Researcher: The starting design is a nanobody against an SMI1/KNR4 family protein from Cyanobacteriota.

Target: MQKTDITSFPVPDRVQDDWQFAEVWIEPMLSPPYILLLLGEESGSCRIFDPAKNYTVIFASSTYDEAQHWLLEDEYEPLEGRLSASELQ

Nanobody: EVQLVESGGGVVQPGGSLRLSCAASGFTISDHIMYWYRQAAGIERELIASISDGGDTYYVDSVKGRFTISRDNSENTMYLQMNSLRAEDTGLYYCAAFDTKRYGAPDYWGQGTLVTVSS

Modelled complex:
Amino acid sequence: MQKTDITSFPVPDRVQDDWQFAEVWIEPMLSPPYILLLLGEESGSCRIFDPAKNYTVIFASSTYDEAQHWLLEDEYEPLEGRLSASELQ
Amino acid sequence: EVQLVESGGGVVQPGGSLRLSCAASGFTISDHIMYWYRQAAGIERELIASISDGGDTYYVDSVKGRFTISRDNSENTMYLQMNSLRAEDTGLYYCAAFDTKRYGAPDYWGQGTLVTVSS
């Protein structure tokens, strides 16, 4: 995502991302695992970023359940803490 | 040479329709998730729609019900049908092809086609 001057579109304020939580999601069949970041906002909306693609947003939804479903359908798993390379053997 | 080339942009009145095309060369779109992004003046580029290699479609709320993404693998081309256009839809529309499950795979972006919805 890239920002430019806010001039002609009716964006009511430059929306600050009022995030509430962040999650790391991984595709564990790869070594190293592919990593996506999910950011949940106060509104309930979610965006999913791809760090390997300069943090391009690759999915957006109005609810967490939609974002979670999308990730699970592609066999991503949430990462809780540390994933060691030995766990992928 | 790999290219994505958008076409079909133009000037249209509110309520009108446009159909954008994204023609790929140098690779086969059939194995890729294809995306449409748009960028209005003063606003960051935003994802608006995507279509998986299996044909599943996803839309952001602001375009849902008005825009339809589709692909024709035999023509190596993706489309965006835009109906009920609003002034807020004005911007540069980019197509993209990414692999989100493999490191090192190249990302492909088009140069953009301008859509102007003027009242």

How does it sit?

Modeller: Numbered sequentially, its Y35, Y37 and L47 cover the target strand from T56 to F59. In CDR3, D107 and K101 form salt bridges with target K53 and D74, while Y103 rests against target P32, P33 and Y34. All structures and outcomes here are computed, not measured.

Researcher: Binder D56 has no steady contact, and Y58 lies against target F59 and W70. Is D56→T + Y58→G a downgrade?

Modeller: No, a large predicted upgrade, and it becomes the template for further replacements. T56 hydrogen-bonds to target E73, and G58 grazes target F59 and A60. The pose shifts, adding hydrogen bonds from binder Y59 and D61 to target A60 and S45. Removing the ring may let the backbones approach, though neither replacement is isolated here.

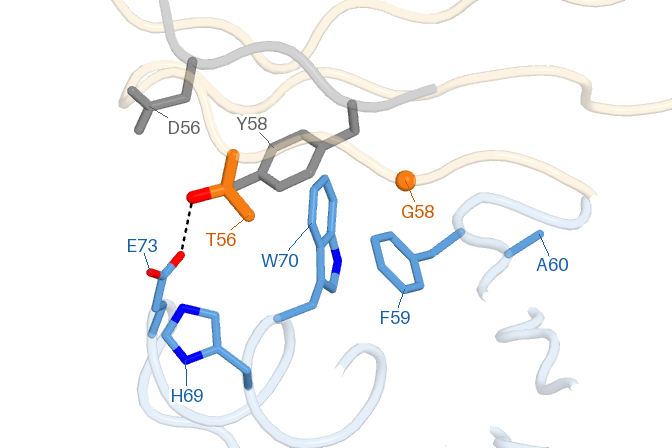
Y58→G and D56→T, old side chains gray and new orange, with target F59, A60, W70 and E73 in blue. In every panel, a dashed line is a polar contact in that particular model; the text counts only contacts that most of the models share.

Researcher: Binder S52 touches target W70, while Y59 and D99 bond through their backbones to target A60 and K53. What does S52→V + Y59→M + D99→Y do to complex formation?

Modeller: It is predicted to be strongly disfavoured. No reliable pose emerges, so contacts cannot show which replacement is responsible.

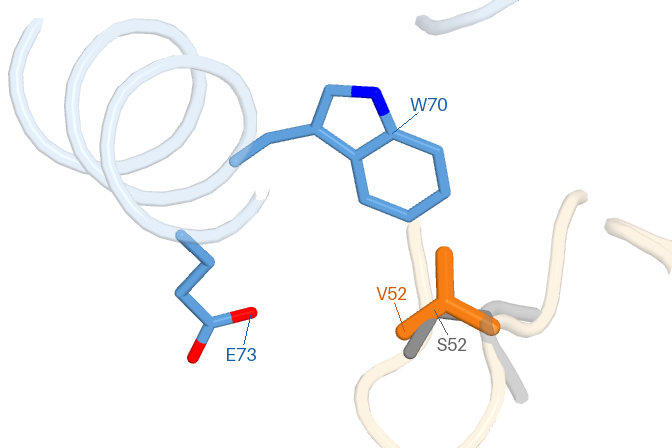
S52→V overlaid on the template's pose, near target W70 and E73.

Researcher: Binder T56 bonds to target E73, and F98 leans on target K53. Would T56→V + F98→D mature affinity?

Modeller: No, predicted affinity erodes sharply, and the placement is uncertain. Valine lacks threonine's hydroxyl, and aspartate offers little surface to a lysine's hydrocarbon stem; either could matter.

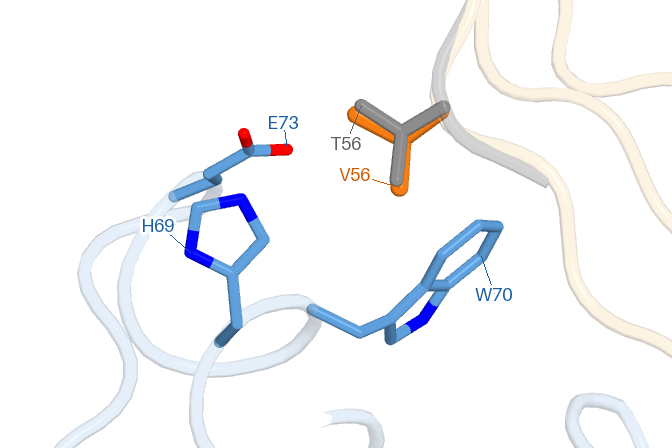
T56→V overlaid on the template's pose, near target H69, W70 and E73.

Researcher: Binder S50 bonds to the backbone of target I58, F98 meets target K53, and K101 touches target D74 and Y76. Claim: S50→W + F98→K + K101→V binds better. Agree?

Modeller: Disagree; it is predicted to bind far worse, with no dependable pose. Tryptophan may crowd the strand, and lysine would put a positive charge beside target K53.

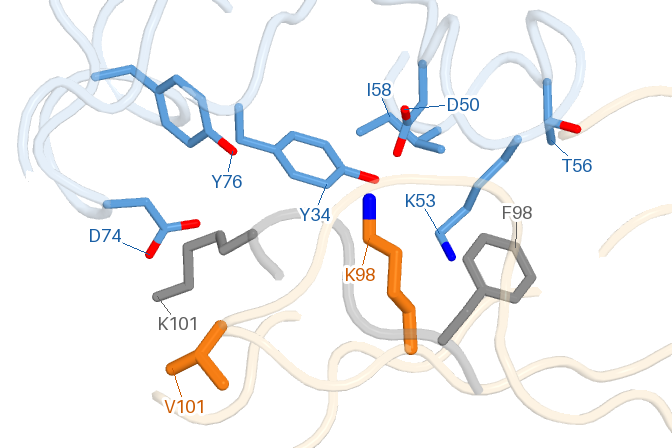
K101→V and F98→K overlaid on the template's pose, near target K53, D74 and Y76.

Researcher: Binder T100 touches target I58, R102 grazes target Y34, and Y103 covers target P32 to Y34 and A52. Is T100→L + R102→L + Y103→I a step down?

Modeller: No, a predicted step up, and the new template. L100 keeps the backbone bond to target Y76 and reaches target Y34 and W70 as well as I58. L102 brushes target L30 and Y34, while I103 retains only Y34. Added nonpolar contact may outweigh what the tyrosine supplied.

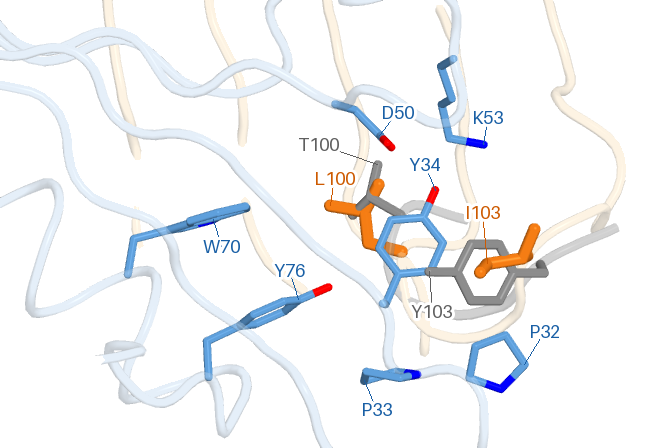
T100→L and Y103→I with target P32, P33, Y34 and W70.

Researcher: Binder S50 now skims target I58 and F59, D99 bonds to target K53, and L100 sits among target Y34, I58 and W70. How does S50→W + D99→V + L100→W affect complex formation?

Modeller: It is predicted to be heavily disfavoured, without a settled pose. Two tryptophans may be more than this surface can accommodate.

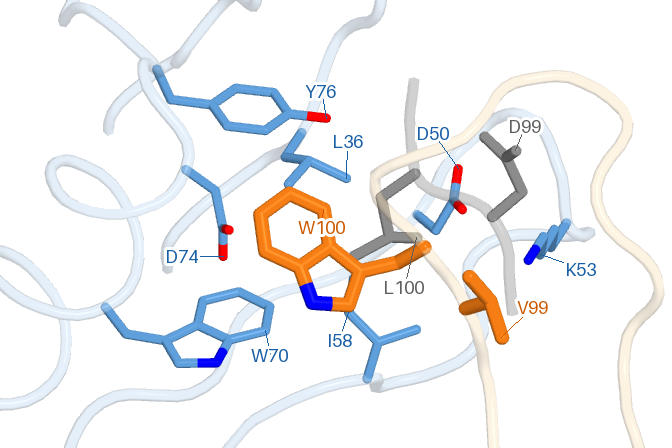
L100→W and D99→V with target K53, I58, W70 and Y76.

Researcher: Binder F98 contacts target K53 and I58, I103 meets target Y34, and D107 pairs with target K53. Is F98→E + I103→F + D107→E affinity-maturing?

Modeller: No, modelled affinity falls steeply, and no pose is trustworthy. As with aspartate and lysine, a charge at binder position 98 may be unwelcome, although other replacements accompany each.

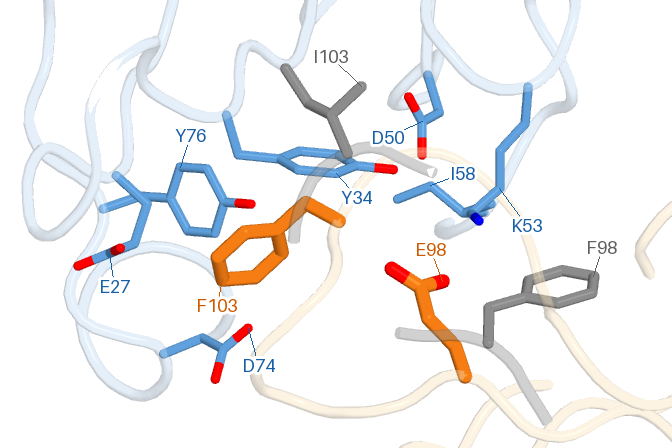
I103→F and F98→E overlaid on the template's pose, near target Y34, K53 and I58.

Researcher: Binder S52 and Y59 bond to target E73 and A60, and L100 contacts target Y34, I58 and W70. Would you agree that S52→M + Y59→I + L100→I binds better?

Modeller: No, predicted binding is far worse. I100 keeps leucine's contacts, but M52 lies against target W70, E73 and D74 without serine's hydrogen bond, and I59 loses the backbone pairing. Binder D53 also nears the like-charged target D74. Lost bonds and repulsion probably outweigh the extra packing.

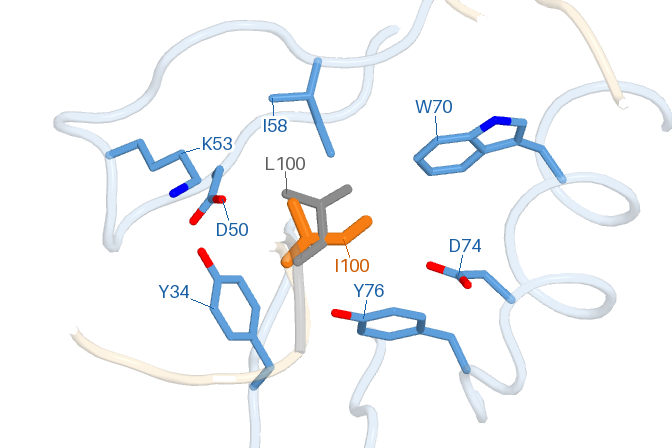
L100→I with target Y34, I58, W70 and Y76.

Researcher: Binder G58 lightly touches target F59 and A60, as L102 does target L30 and Y34. Should G58→Y + L102→R count as a downgrade?

Modeller: Yes, a large predicted one, with no convincing pose. Light contact need not mean a position is free: glycine may leave necessary room, and leucine may suit its nonpolar neighbours better than arginine.

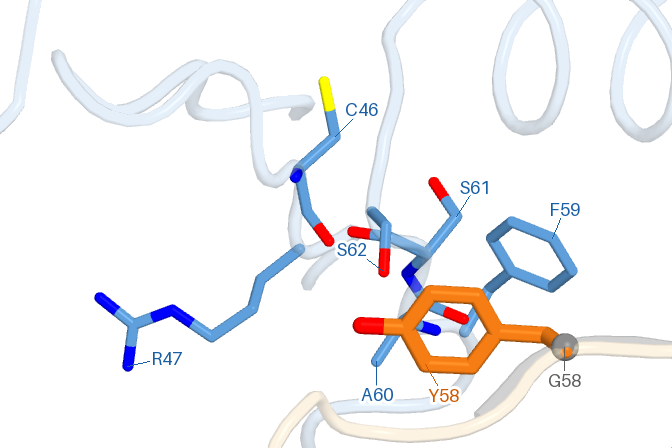
G58→Y overlaid on the template's pose, near target F59, A60 and S61.

Researcher: Binder S50 and T57 skim target F59, while K101 touches target E27 and forms a salt bridge with target D74. Predict complex formation for S50→P + T57→E + K101→G.

Modeller: It is expected to be strongly disfavoured, and the pose is unresolved. Proline could distort the binder's strand, while glycine removes a positive charge facing two target acids.

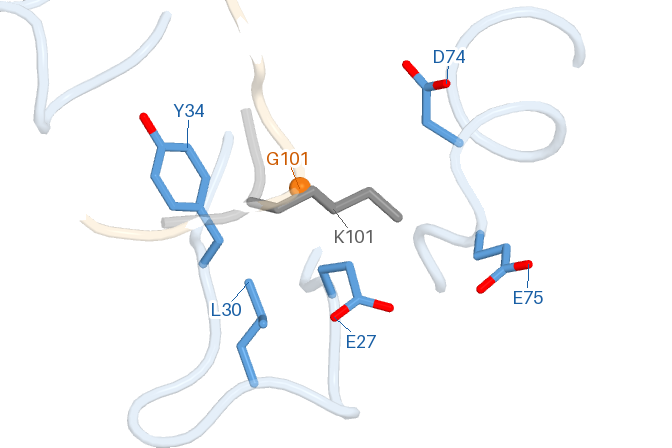
K101→G with target E27, D74 and E75.

Researcher: Binder T57 grazes target F59, L100 contacts target Y34, I58 and W70, and I103 also meets that Y34. Would T57→I + L100→M + I103→Y mature affinity?

Modeller: No, predicted affinity erodes. I57 adds nothing, while Y103 regains its broad contact around target P33. M100 trades target Y34 for D74, binder K101 loses its bond to that aspartate's backbone, and binder D53 approaches its charge. Disturbance there may cancel the tyrosine's gains.

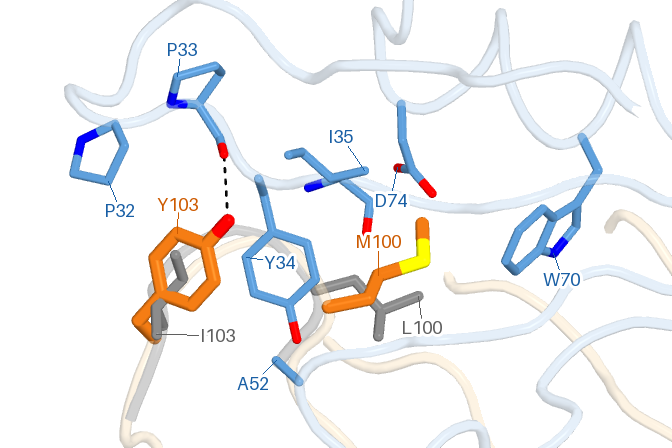
L100→M and I103→Y with target P33, Y34, W70 and D74.

Researcher: Binder I33 rests on target W70, with L100 and I103 placed as before. Claim: I33→N + L100→T + I103→Y is a better binder. Agree?

Modeller: Agree, it is predicted to bind better and becomes the template. N33 keeps target W70 and adds a hydrogen bond to target D74. T100 touches less than leucine and K101 loses its salt bridge, but Y103 and S50 bond to the backbones of target P33 and I58. These added bonds plausibly explain the gain, with no single replacement isolated.

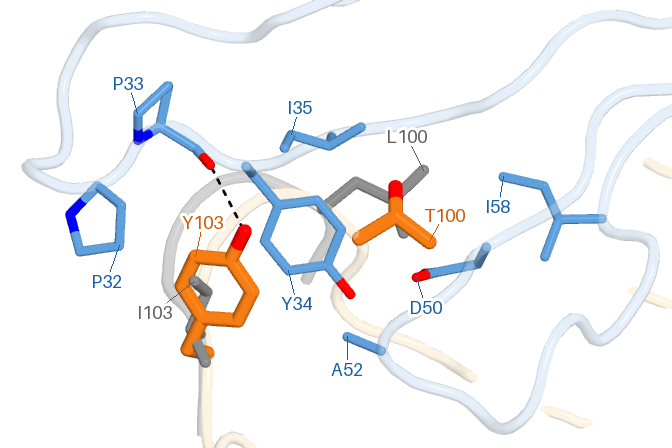
L100→T and I103→Y with target P32, P33, Y34 and I58.

Researcher: Binder N33 and S52 touch target W70 and bond to target D74 and E73 respectively, and binder D53 lies near that E73. What does N33→I + S52→L + D53→E mean for the complex?

Modeller: Its formation is predicted to be greatly disfavoured, with no reliable placement. Two hydrogen-bonding side chains become hydrocarbon while the negative charge stays, probably a poor match for this acidic helix.

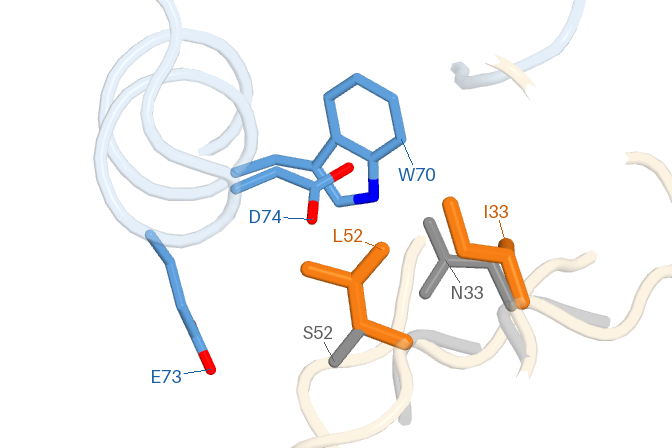
S52→L and N33→I with target W70, E73 and D74.

Researcher: Binder T100 bonds through its backbone to target Y76, and Y103 to the backbone of target P33. Does T100→P + Y103→R rank as a downgrade?

Modeller: Yes, a predicted downgrade. R103 touches target Y34 and bonds to the backbone of target P32, but P100 only grazes target D74, and binder N33 and S50 lose their hydrogen bonds. Proline, rigid and lacking an amide hydrogen, may reshape the loop.

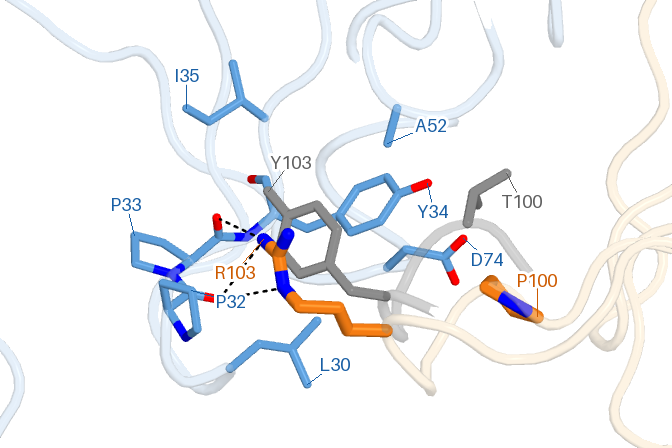
Y103→R and T100→P with target P32, Y34 and D74.

Researcher: Binder N33 engages target W70 and D74, and Y103 spans target P32 to Y34 and A52. How does complex formation fare with N33→S + Y103→E?

Modeller: It is predicted to be disfavoured. S33 hardly reaches target W70, and E103 only brushes target P32. Binder K101 recovers its salt bridge, apparently too little to offset the lost packing and hydrogen bonds.

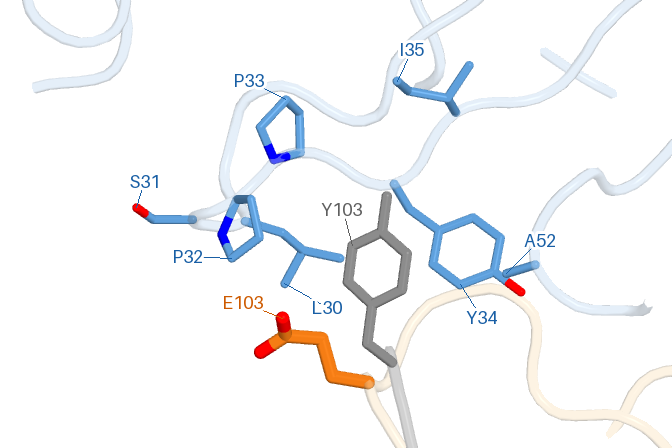
Y103→E with target P32, P33, Y34 and A52.

Researcher: Binder G58 skims target F59 and A60, while T100 and Y103 bond to target Y76 and P33. Is G58→Y + T100→P + Y103→R affinity-maturing?

Modeller: No, computed affinity drops severely, with no credible pose. The same CDR3 pair without G58→Y keeps a pose and suffers less, suggesting that bulk at binder position 58 obstructs this arrangement.

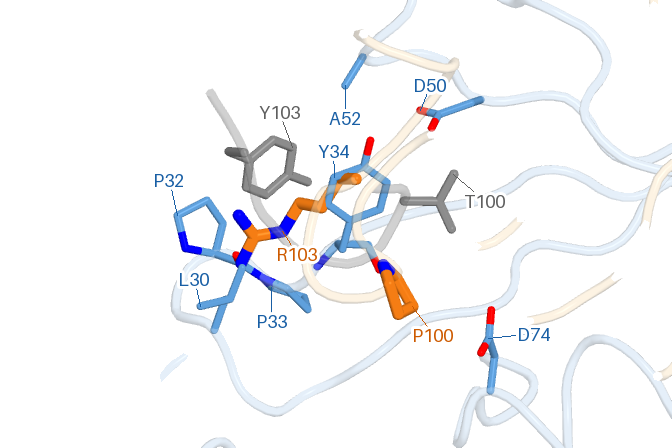
Y103→R and T100→P overlaid on the template's pose, near target P32, Y34 and D74.

Researcher: Which design ranks highest overall?

Modeller: The one carrying I33→N + D56→T + Y58→G + R102→L relative to the start. It is predicted to bind far better, with a confidently modelled interface.

Its sequence: EVQLVESGGGVVQPGGSLRLSCAASGFTISDHNMYWYRQAAGIERELIASISDGGTTGYVDSVKGRFTISRDNSENTMYLQMNSLRAEDTGLYYCAAFDTKLYGAPDYWGQGTLVTVSS

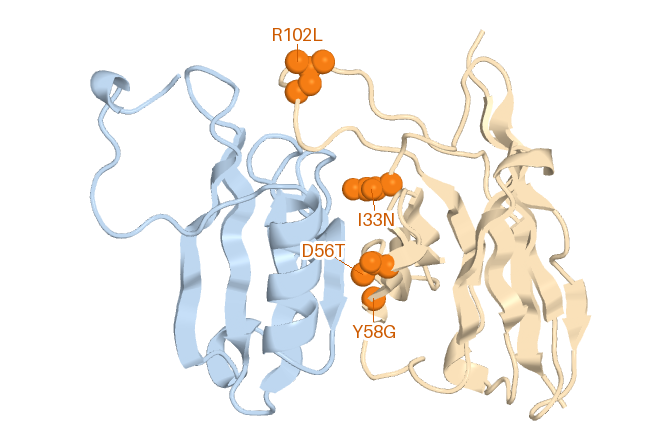
The whole final complex, target pale blue and binder pale orange, with side chains that differ from the start as orange spheres.

Researcher: What does this target want from a binder?

Modeller: Along the target strand from T56 to A60, the predictions favour packing by binder Y35, Y37 and L47, hydrogen bonds from S50 and the Y59 backbone, and glycine at 58. Against target W70, E73 and D74, they favour small polar side chains: binder N33, S52 and T56.

In CDR3 they favour aromatic F98 and acidic D107 around target K53, threonine or leucine at 100 with its backbone bonded to target Y76, and lysine at 101 near the target's acids. Leucine at 102 and tyrosine at 103 appear to suit the patch around target Y34, though isoleucine at 103 is tolerated.

They disfavour designs with bulk at binder 50 or 58, hydrophobic residues at 52, charge at 98 or 103, or proline at 100. Most of these preferences are inferred from replacements made together.